Target, an HPr domain-containing protein from a Candidatus Firestonebacteria bacterium: MLSQEITIVNRLGLHARAAAQLVRMANEYPCDIHLDKDGQVSNAKSVMEVLMLGATAGTSIKVSADGEKEDEALKAIVALFDARFHELE

Starting design, a 65-residue helical minibinder: SEEEEEEEDEIEEDIELLIELYEQYREFMEERKDKLGEEDLKEIGKEYIEEMKELIEEIKEKLQQ

Co-folded model of the target and the binder:
């Protein structure tokens, strides 16, 4: 299992479109992927669970990947956060 | 044109996302209606519905371009 803490940098945070990108990315990998916000843990492969985190800009999230291709999964997801989900702000 | 096709693909993807959100909402509420109090279900559903409304507005804006 690998994990990394990130800070949300896109202005709208994990809103519907950003959540969808995250979920589609996570579903490309066979490993278990979770988001932890202040002890609230969500399955990164479920758009509803991701939305229910209510994660806004400036929020710290711990991303974890456990299983086959966990390195690739974690790097891809962190890169998506760092790219601000390809949003202009 | 390529630009017009990209925009139509984005709208189609947004619509597919909206359908998925609705289906997951239905499953979530059905699975939990016996376990959660009515007020808790209503609060969770309200936040989810607001996210769907925001996506609908984005789709409407794209259709106006």
């Amino acid at each position: 299992m690998l994990s990394q803490e990130i800070t949300i940098v896109n202005r709208l945070g994990l809103h519907a479109r950003a959540a969808a990108q995250l979920v589609r990315m996570a579903n490309e990998y066979p490993c278990d992927i979770h988001l932890d916000k202040d002890g609230q843990v969500s399955n990164a492969k479920s758009v509803m669970e991701v939305l229910m985190l209510g994660a806004t800009a400036g929020t710290s999230i711990k991303v974890s990947a456990d299983g086959e291709k966990e390195d690739e999964a974690l790097k891809a997801i962190v890169a998506l956060f760092d790219a601000r989900f390809h949003e202009l702000e | 044109s390529e630009e017009e096709e990209e925009e139509e693909d984005e709208i189609e993807e947004d619509i597919e996302l909206l359908i998925e959100l609705y289906e997951q909402y239905r499953e979530f509420m059905e699975e939990r209606k016996d376990k959660l109090g009515e007020e808790d279900l209503k609060e969770i559903g309200k936040e989810y519905i607001e996210e769907m409304k925001e996506l609908i507005e984005e789709i409407k804006e794209k259709l106006q371009q």

The site spans two mostly helical stretches of the target. One contributes Ala16, Arg17, Ala20, Val23 and Arg24, the other Val47, Met48, Glu49, Leu51 and Met52, with His15 and Ser46 in adjoining loops. All structures and outcomes here are computed predictions that no experiment has verified. Mutations are always in the binder, and each trial starts from the best design so far, the current lead.

## Trial 1: E58D

The starting design has no reliable placement on the target, so its Glu58, in helix 2, has no known partner. What does shortening this acid with E58D do?

Prediction: The mutation is expected to enhance affinity greatly and is carried forward. The binder now docks, with its Asp58 forming a salt bridge to target Arg17. The shorter side chain may hold the charge in a better position.

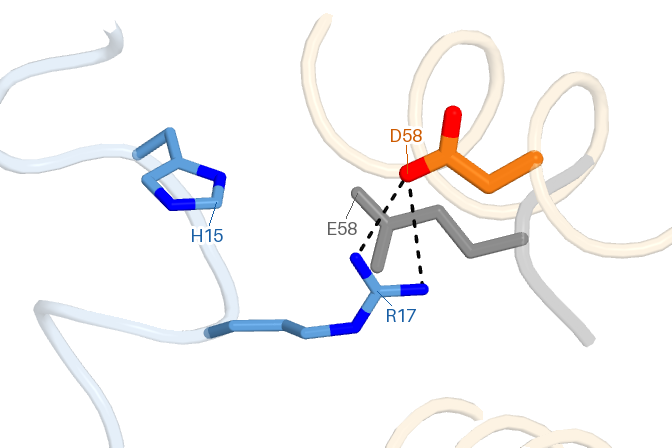
E58D near target His15 and Arg17, with the old side chain gray, the new one orange and target residues blue. These views use one predicted model apiece and draw its polar contacts as dashes; the text follows the consensus of the predictions, so the two can differ.

## Trial 2: Y25N+F28Q

Binder Tyr25 and Phe28, in helix 1, both rest against target Met48. How does Y25N+F28Q, exchanging both rings for amides, fare?

Prediction: It scores far below the current lead, and no dependable complex emerges. Target Met48 probably needs nonpolar cover, though the two effects cannot be separated.

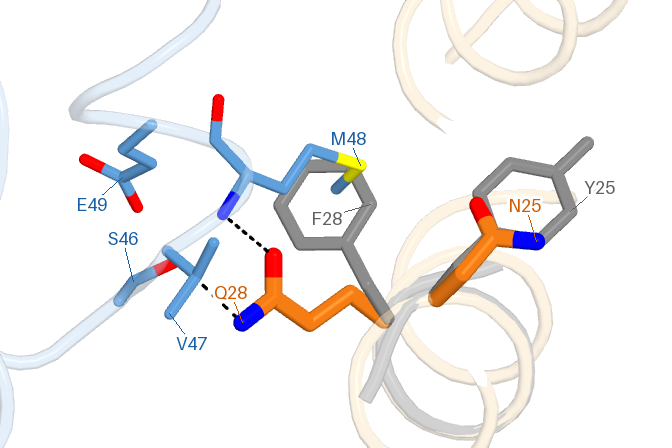
Y25N+F28Q beside target Ser46, Val47, Met48 and Glu49.

## Trial 3: L21I+E51D

Binder Leu21, in helix 1, contacts target Val47. Binder Glu51, in helix 2, lies against target His15 and Leu51 and hydrogen-bonds to the backbone of target Ala16. What follows from L21I+E51D?

Prediction: Modelled binding is sharply reduced, and the docking becomes uncertain. Both mutations preserve chemical class, so altered branching or shorter reach may be responsible.

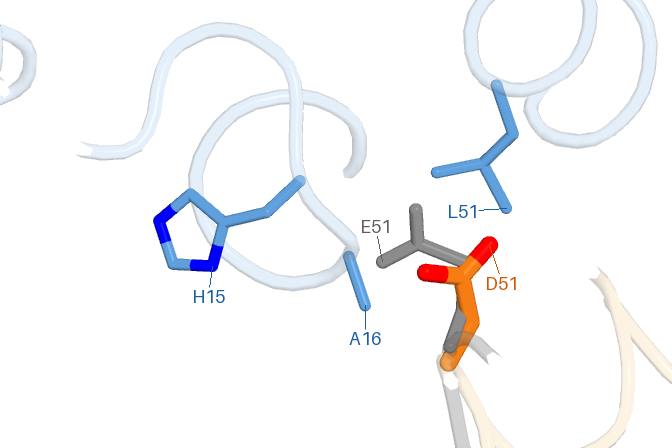
E51D with target His15, Ala16 and Leu51.

## Trial 4: Q24S+F28Y

In helix 1, binder Gln24 touches target Val47, and binder Phe28 touches target Met48. What happens with Q24S+F28Y?

Prediction: The pair scores far above the current lead, and both mutations are kept. Binder Ser24 hydrogen-bonds to the backbone of target Val47 and Met48, while binder Tyr28 spans target Met48, Glu49 and Met52. Target Val47 trades close contact with binder Leu21 for binder Glu20, and binder Glu31 nears the like-charged target Glu49. A small serine may allow a closer approach, but neither mutation is tested alone.

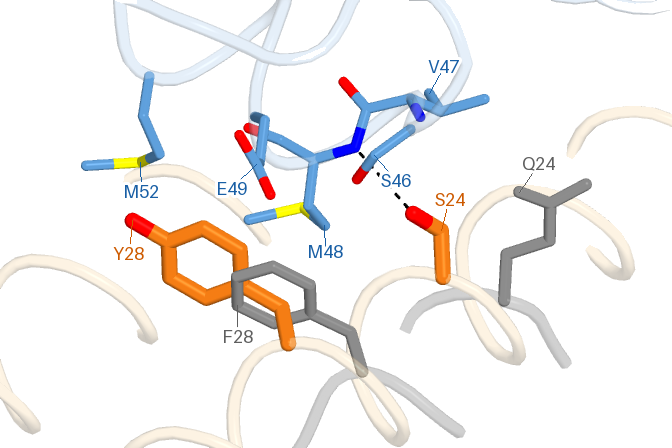
Q24S+F28Y with target Ser46, Val47, Met48, Glu49 and Met52.

## Trial 5: E51A

Binder Glu51 now contacts target His15, Ala16 and Leu51 and retains its backbone hydrogen bond. What does trimming it with E51A do?

Prediction: Computed binding is essentially unchanged, so the glutamate stays. Binder Ala51 only grazes target Ala16 and Leu51. New hydrogen bonds, from binder Glu54 to target His15 and binder Ser24 to target Ser46, may compensate.

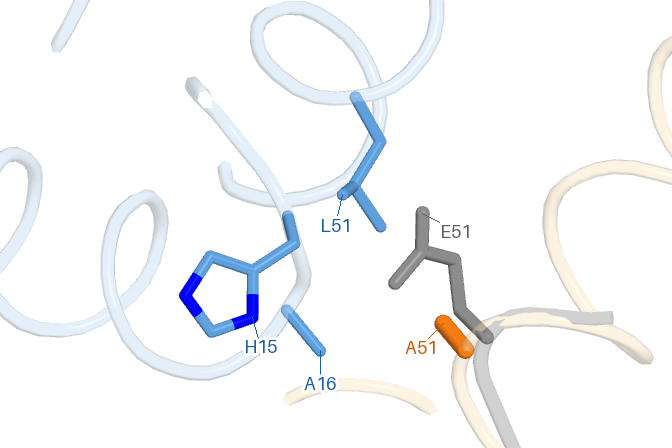
E51A beside target His15, Ala16 and Leu51.

## Trial 6: Y28E+I44F

Binder Tyr28 covers target Met48, Glu49 and Met52, and binder Ile44, in helix 2, brushes both methionines. How does Y28E+I44F compare?

Prediction: It is expected to reduce affinity severely, leaving no credible binding orientation. The new glutamate may repel target Glu49, or the phenylalanine may crowd the methionines.

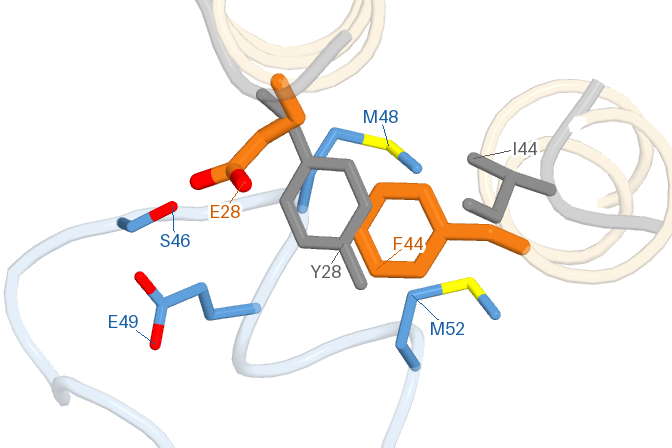
Y28E+I44F laid onto the earlier design's pose, with target Met48, Glu49 and Met52.

## Trial 7: L17Q

Binder Leu17, in helix 1, lies against target Arg17 and Ala20. What comes of L17Q, a polar replacement of similar size?

Prediction: The variant scores far below the current lead and cannot be placed reliably. Leucine probably shields the target's alanine and the hydrocarbon stem of its arginine, a job an amide does poorly.

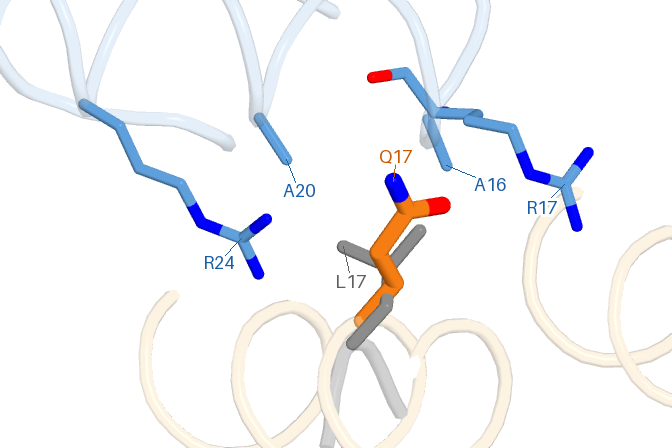
L17Q laid onto the earlier design's pose, with target Ala16, Arg17, Ala20 and Arg24.

## Trial 8: L21T

Binder Leu21 makes only glancing contact with target Ala16, Val47, Met48 and Leu51. What is the effect of L21T?

Prediction: Modelled binding is reduced. Binder Thr21 sits against target Val47, but binder Glu51 loses its packing against target Ala16. Leucine may fill a nonpolar space that threonine leaves partly empty.

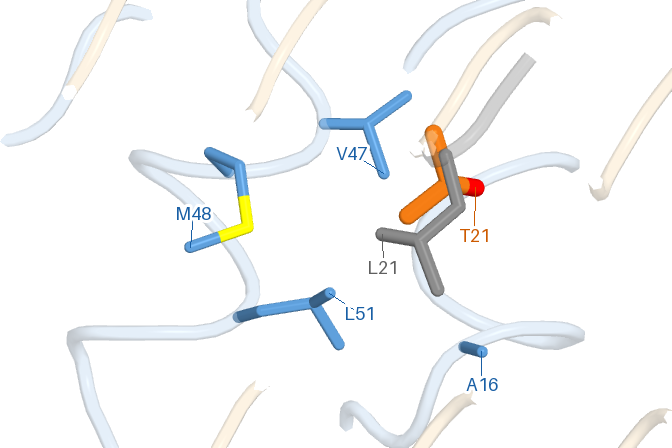
L21T among target Ala16, Val47, Met48 and Leu51.

## Trial 9: L17M+R32E

Binder Leu17 contacts target Arg17 and Ala20, while binder Arg32, farther along helix 1, forms a salt bridge with target Glu49. Where does L17M+R32E land?

Prediction: A large reduction in affinity is expected, with no trustworthy docking. Reversing the charge opposite target Glu49 plausibly turns attraction into repulsion, although the methionine may contribute.

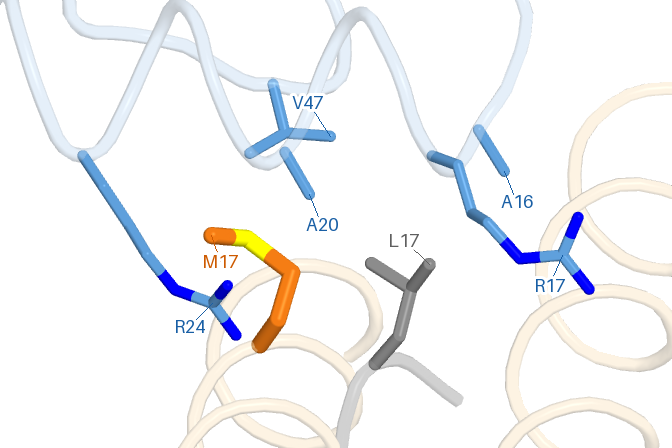
L17M with target Ala16, Arg17, Ala20, Arg24 and Val47.

## Trial 10: R32K+E47W

Binder Arg32 pairs with target Glu49, and binder Glu47, in helix 2, touches target Met52. What does R32K+E47W bring?

Prediction: Computed binding is greatly reduced. Binder Trp47 reaches target Met48 and Leu51, but binder Lys32 finds no lasting partner. Binder Glu20 and Tyr48 lose packing contacts, and binder Glu51 loses its hydrogen bond. The missing salt bridge, displacement by the bulky ring, or both could explain this.

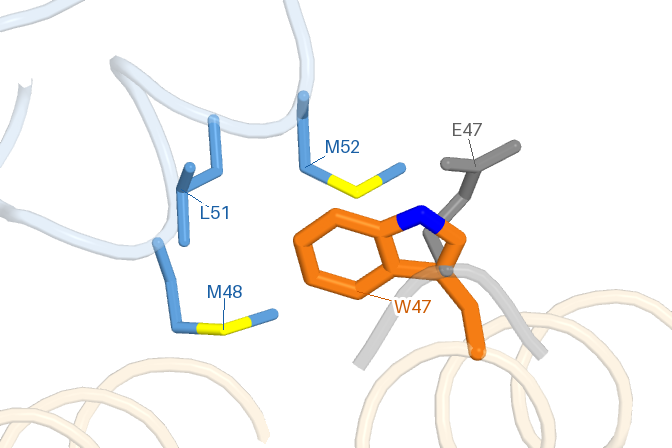
E47W beside target Met48, Leu51 and Met52.

## Trial 11: L21S

Binder Leu21 still sits loosely among target Ala16, Val47, Met48 and Leu51. How does the design respond to L21S?

Prediction: It scores below the current lead. Binder Ser21 merely skims target Val47, and packing is lost between binder Glu20 and target Val47 and between binder Glu51 and target Ala16. As with threonine, a small polar residue seems to support this region less well.

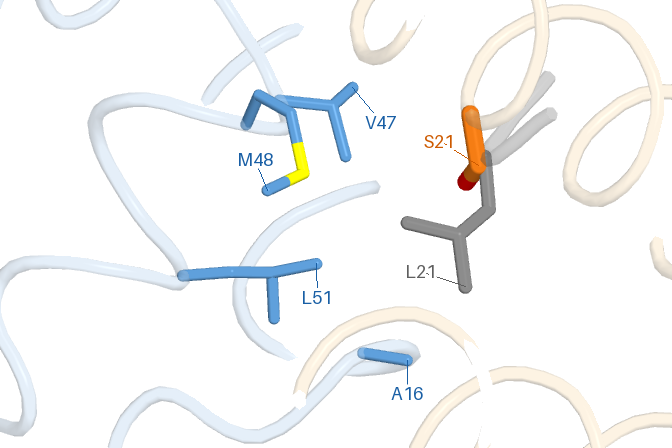
L21S among target Ala16, Val47, Met48 and Leu51.

## Trial 12: L17F+Y48A

Binder Leu17 meets target Arg17 and Ala20, and binder Tyr48, in helix 2, meets target Met48. What if L17F+Y48A adds one ring and removes another?

Prediction: This is expected to reduce affinity greatly. Binder Phe17 contacts target Ala16, Ala20 and Val47 but misses target Arg17, while binder Ala48 still touches target Met48. The new ring may fit awkwardly, or alanine may bury too little of the methionine.

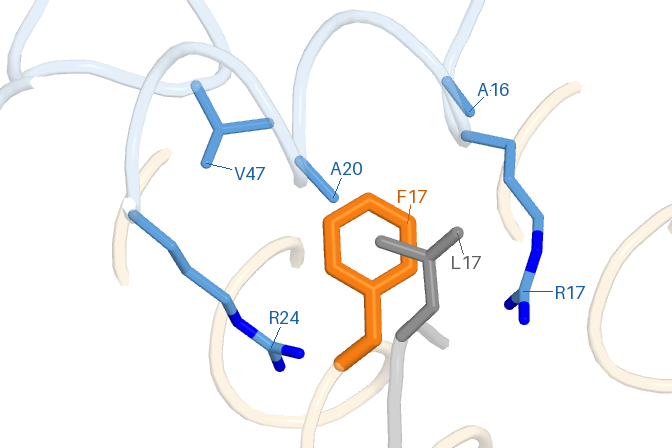
L17F with target Ala16, Arg17, Ala20, Arg24 and Val47.

## Trial 13: Y28L

Binder Tyr28 lies across target Met48, Glu49 and Met52. What happens when Y28L makes it aliphatic?

Prediction: The variant scores about level with the current lead, which keeps its tyrosine. Binder Leu28 contacts only target Met48, while binder Glu47 picks up target Met48 and Leu51. A sizeable nonpolar side chain apparently suffices here.

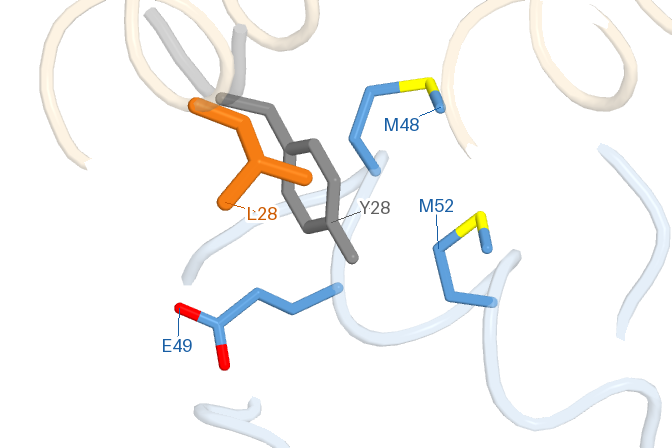
Y28L beside target Met48, Glu49 and Met52.

## Trial 14: Y28T

Binder Tyr28 again starts against target Met48, Glu49 and Met52. What about Y28T?

Prediction: Modelled binding is strongly reduced. Like leucine, threonine touches only target Met48, so the contact partners do not explain the difference. Its smaller nonpolar surface and lower helix propensity might.

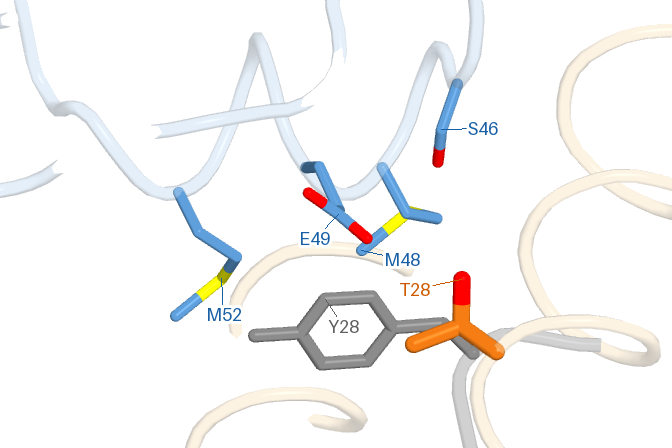
Y28T with target Ser46, Met48, Glu49 and Met52.

## Trial 15: L17N+L41K

Binder Leu17 rests on target Arg17 and Ala20, whereas binder Leu41, in helix 2, has no persistent target contact. What results from L17N+L41K?

Prediction: The pair scores far below the current lead, without a settled complex. Asparagine may repeat the problem seen with glutamine, and lysine could also disturb packing between the binder's helices.

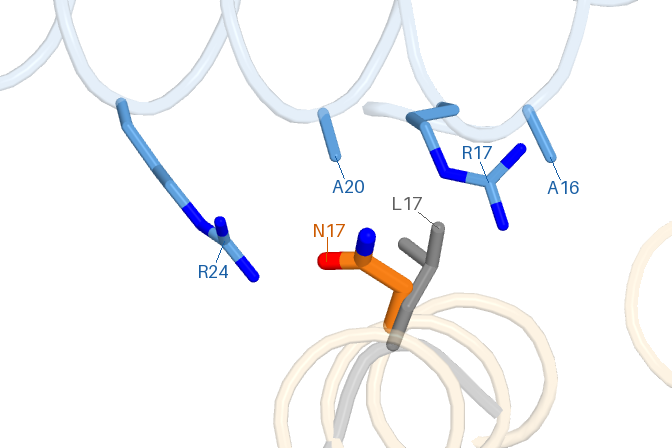
L17N laid onto the earlier design's pose, with target Ala16, Arg17, Ala20 and Arg24.

## Trial 16: E7I+E47V

Binder Glu7, in helix 1, has no regular target partner, and binder Glu47 leans on target Met52. How does E7I+E47V, making both nonpolar, perform?

Prediction: Computed binding is improved, and both mutations join the current lead. Binder Val47 keeps the contact with target Met52, and binder Ile7 gains none. Valine may suit the methionine better than an acid does, but the contact partners are unchanged and either mutation could be responsible.

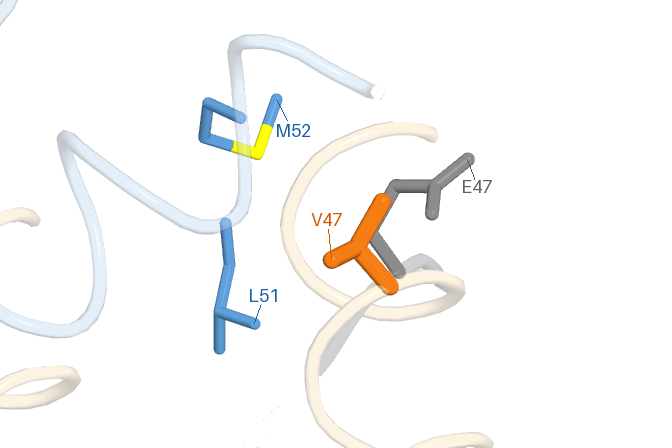
E47V beside target Leu51 and Met52.

## Trial 17: D14W+E20N

In helix 1, binder Asp14 forms a salt bridge with target Arg17. Binder Glu20 forms another with target Arg24 and touches target Val47. What does D14W+E20N do?

Prediction: It is expected to reduce affinity. Binder Trp14 lies against target Arg17, which gains binder Leu55 but loses binder Leu17, and binder Asn20 has no stable partner. The new packing probably fails to repay the lost charge pairing.

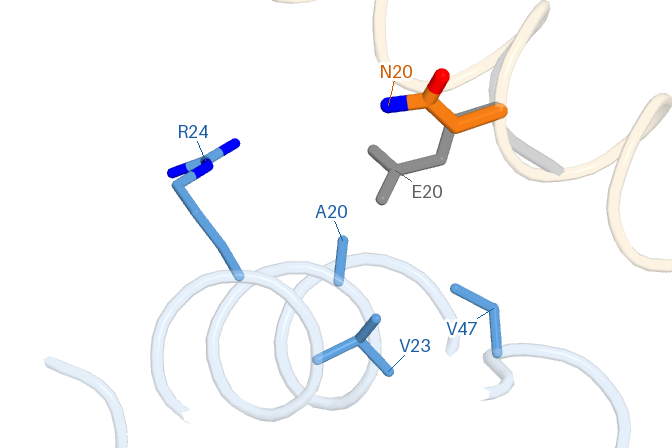
E20N with target Ala20, Val23, Arg24 and Val47.

## Trial 18: E16R+Y48F

Binder Glu16, in helix 1, makes no sustained target contact, and binder Tyr48 adjoins target Met48. Where does E16R+Y48F leave the design?

Prediction: Modelled binding is about the same, and neither mutation is kept. Binder Phe48 still meets target Met48, suggesting the hydroxyl is dispensable. Binder Arg16 finds no target partner, while binder Glu13 gains a salt bridge to target Arg24.

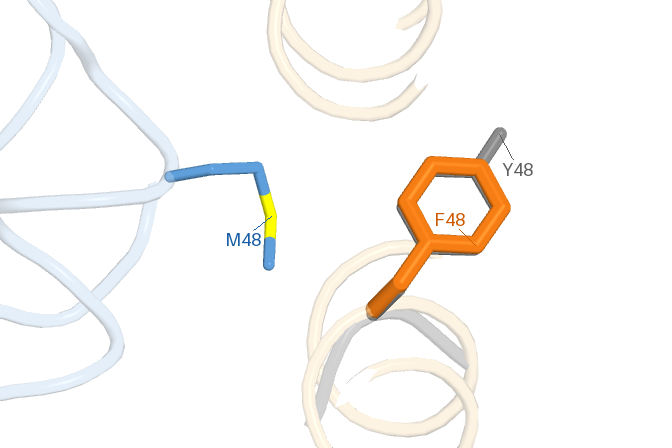
Y48F beside target Met48.

## Trial 19: E43H

Binder Glu43, in helix 2, does not consistently touch the target. What follows from E43H?

Prediction: Expected affinity is essentially unchanged, and the current lead stands. Binder His43 reaches target Met52, perhaps adding little because other residues already cover it.

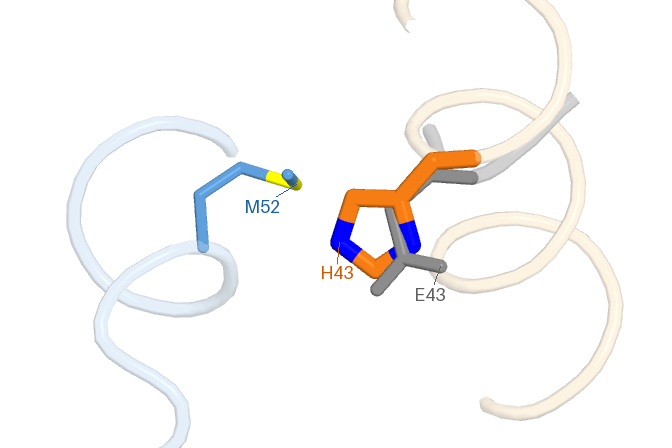
E43H beside target Met52.

## What the target wants

The best design carries E7I+Q24S+F28Y+E47V+E58D. It scores far above the start and has a confidently predicted interface.

Final design: SEEEEEIEDEIEEDIELLIELYESYREYMEERKDKLGEEDLKEIGKVYIEEMKELIEDIKEKLQQ

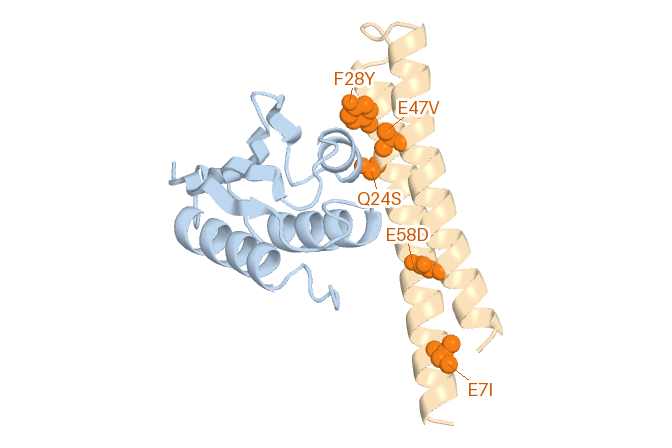
The final complex, with the target pale blue, the binder pale orange and side chains that differ from the start as orange spheres.

The predictions favor nonpolar cover for target Met48 and Met52, supplied by binder Tyr25, Tyr28, Ile44, Val47 and Tyr48. Binder position 28 accepts tyrosine or leucine but fares badly with threonine. Leucine is the best residue tried at binder positions 17 and 21, even though the latter makes little direct contact. Binder Ser24, which arrives together with Tyr28, offers a small hydrogen-bonding side chain to the backbone of target Val47 and Met48.

Around this center, the predictions favor complementary charges: binder Asp14 and Asp58 for target Arg17, binder Glu20 for target Arg24, and binder Arg32 for target Glu49. Length matters at binder position 58, where aspartate far outperforms glutamate, whereas binder position 51 tolerates alanine despite the glutamate's contacts. Like charges remain, untested, between binder Glu31 and target Glu49 and between binder Lys62 and target Arg17.

The predictions argue against polar replacements for the binder's central leucines and against small polar residues at its position 28. Paired mutations that give up salt bridges also fare poorly, even when a large aromatic ring adds contacts.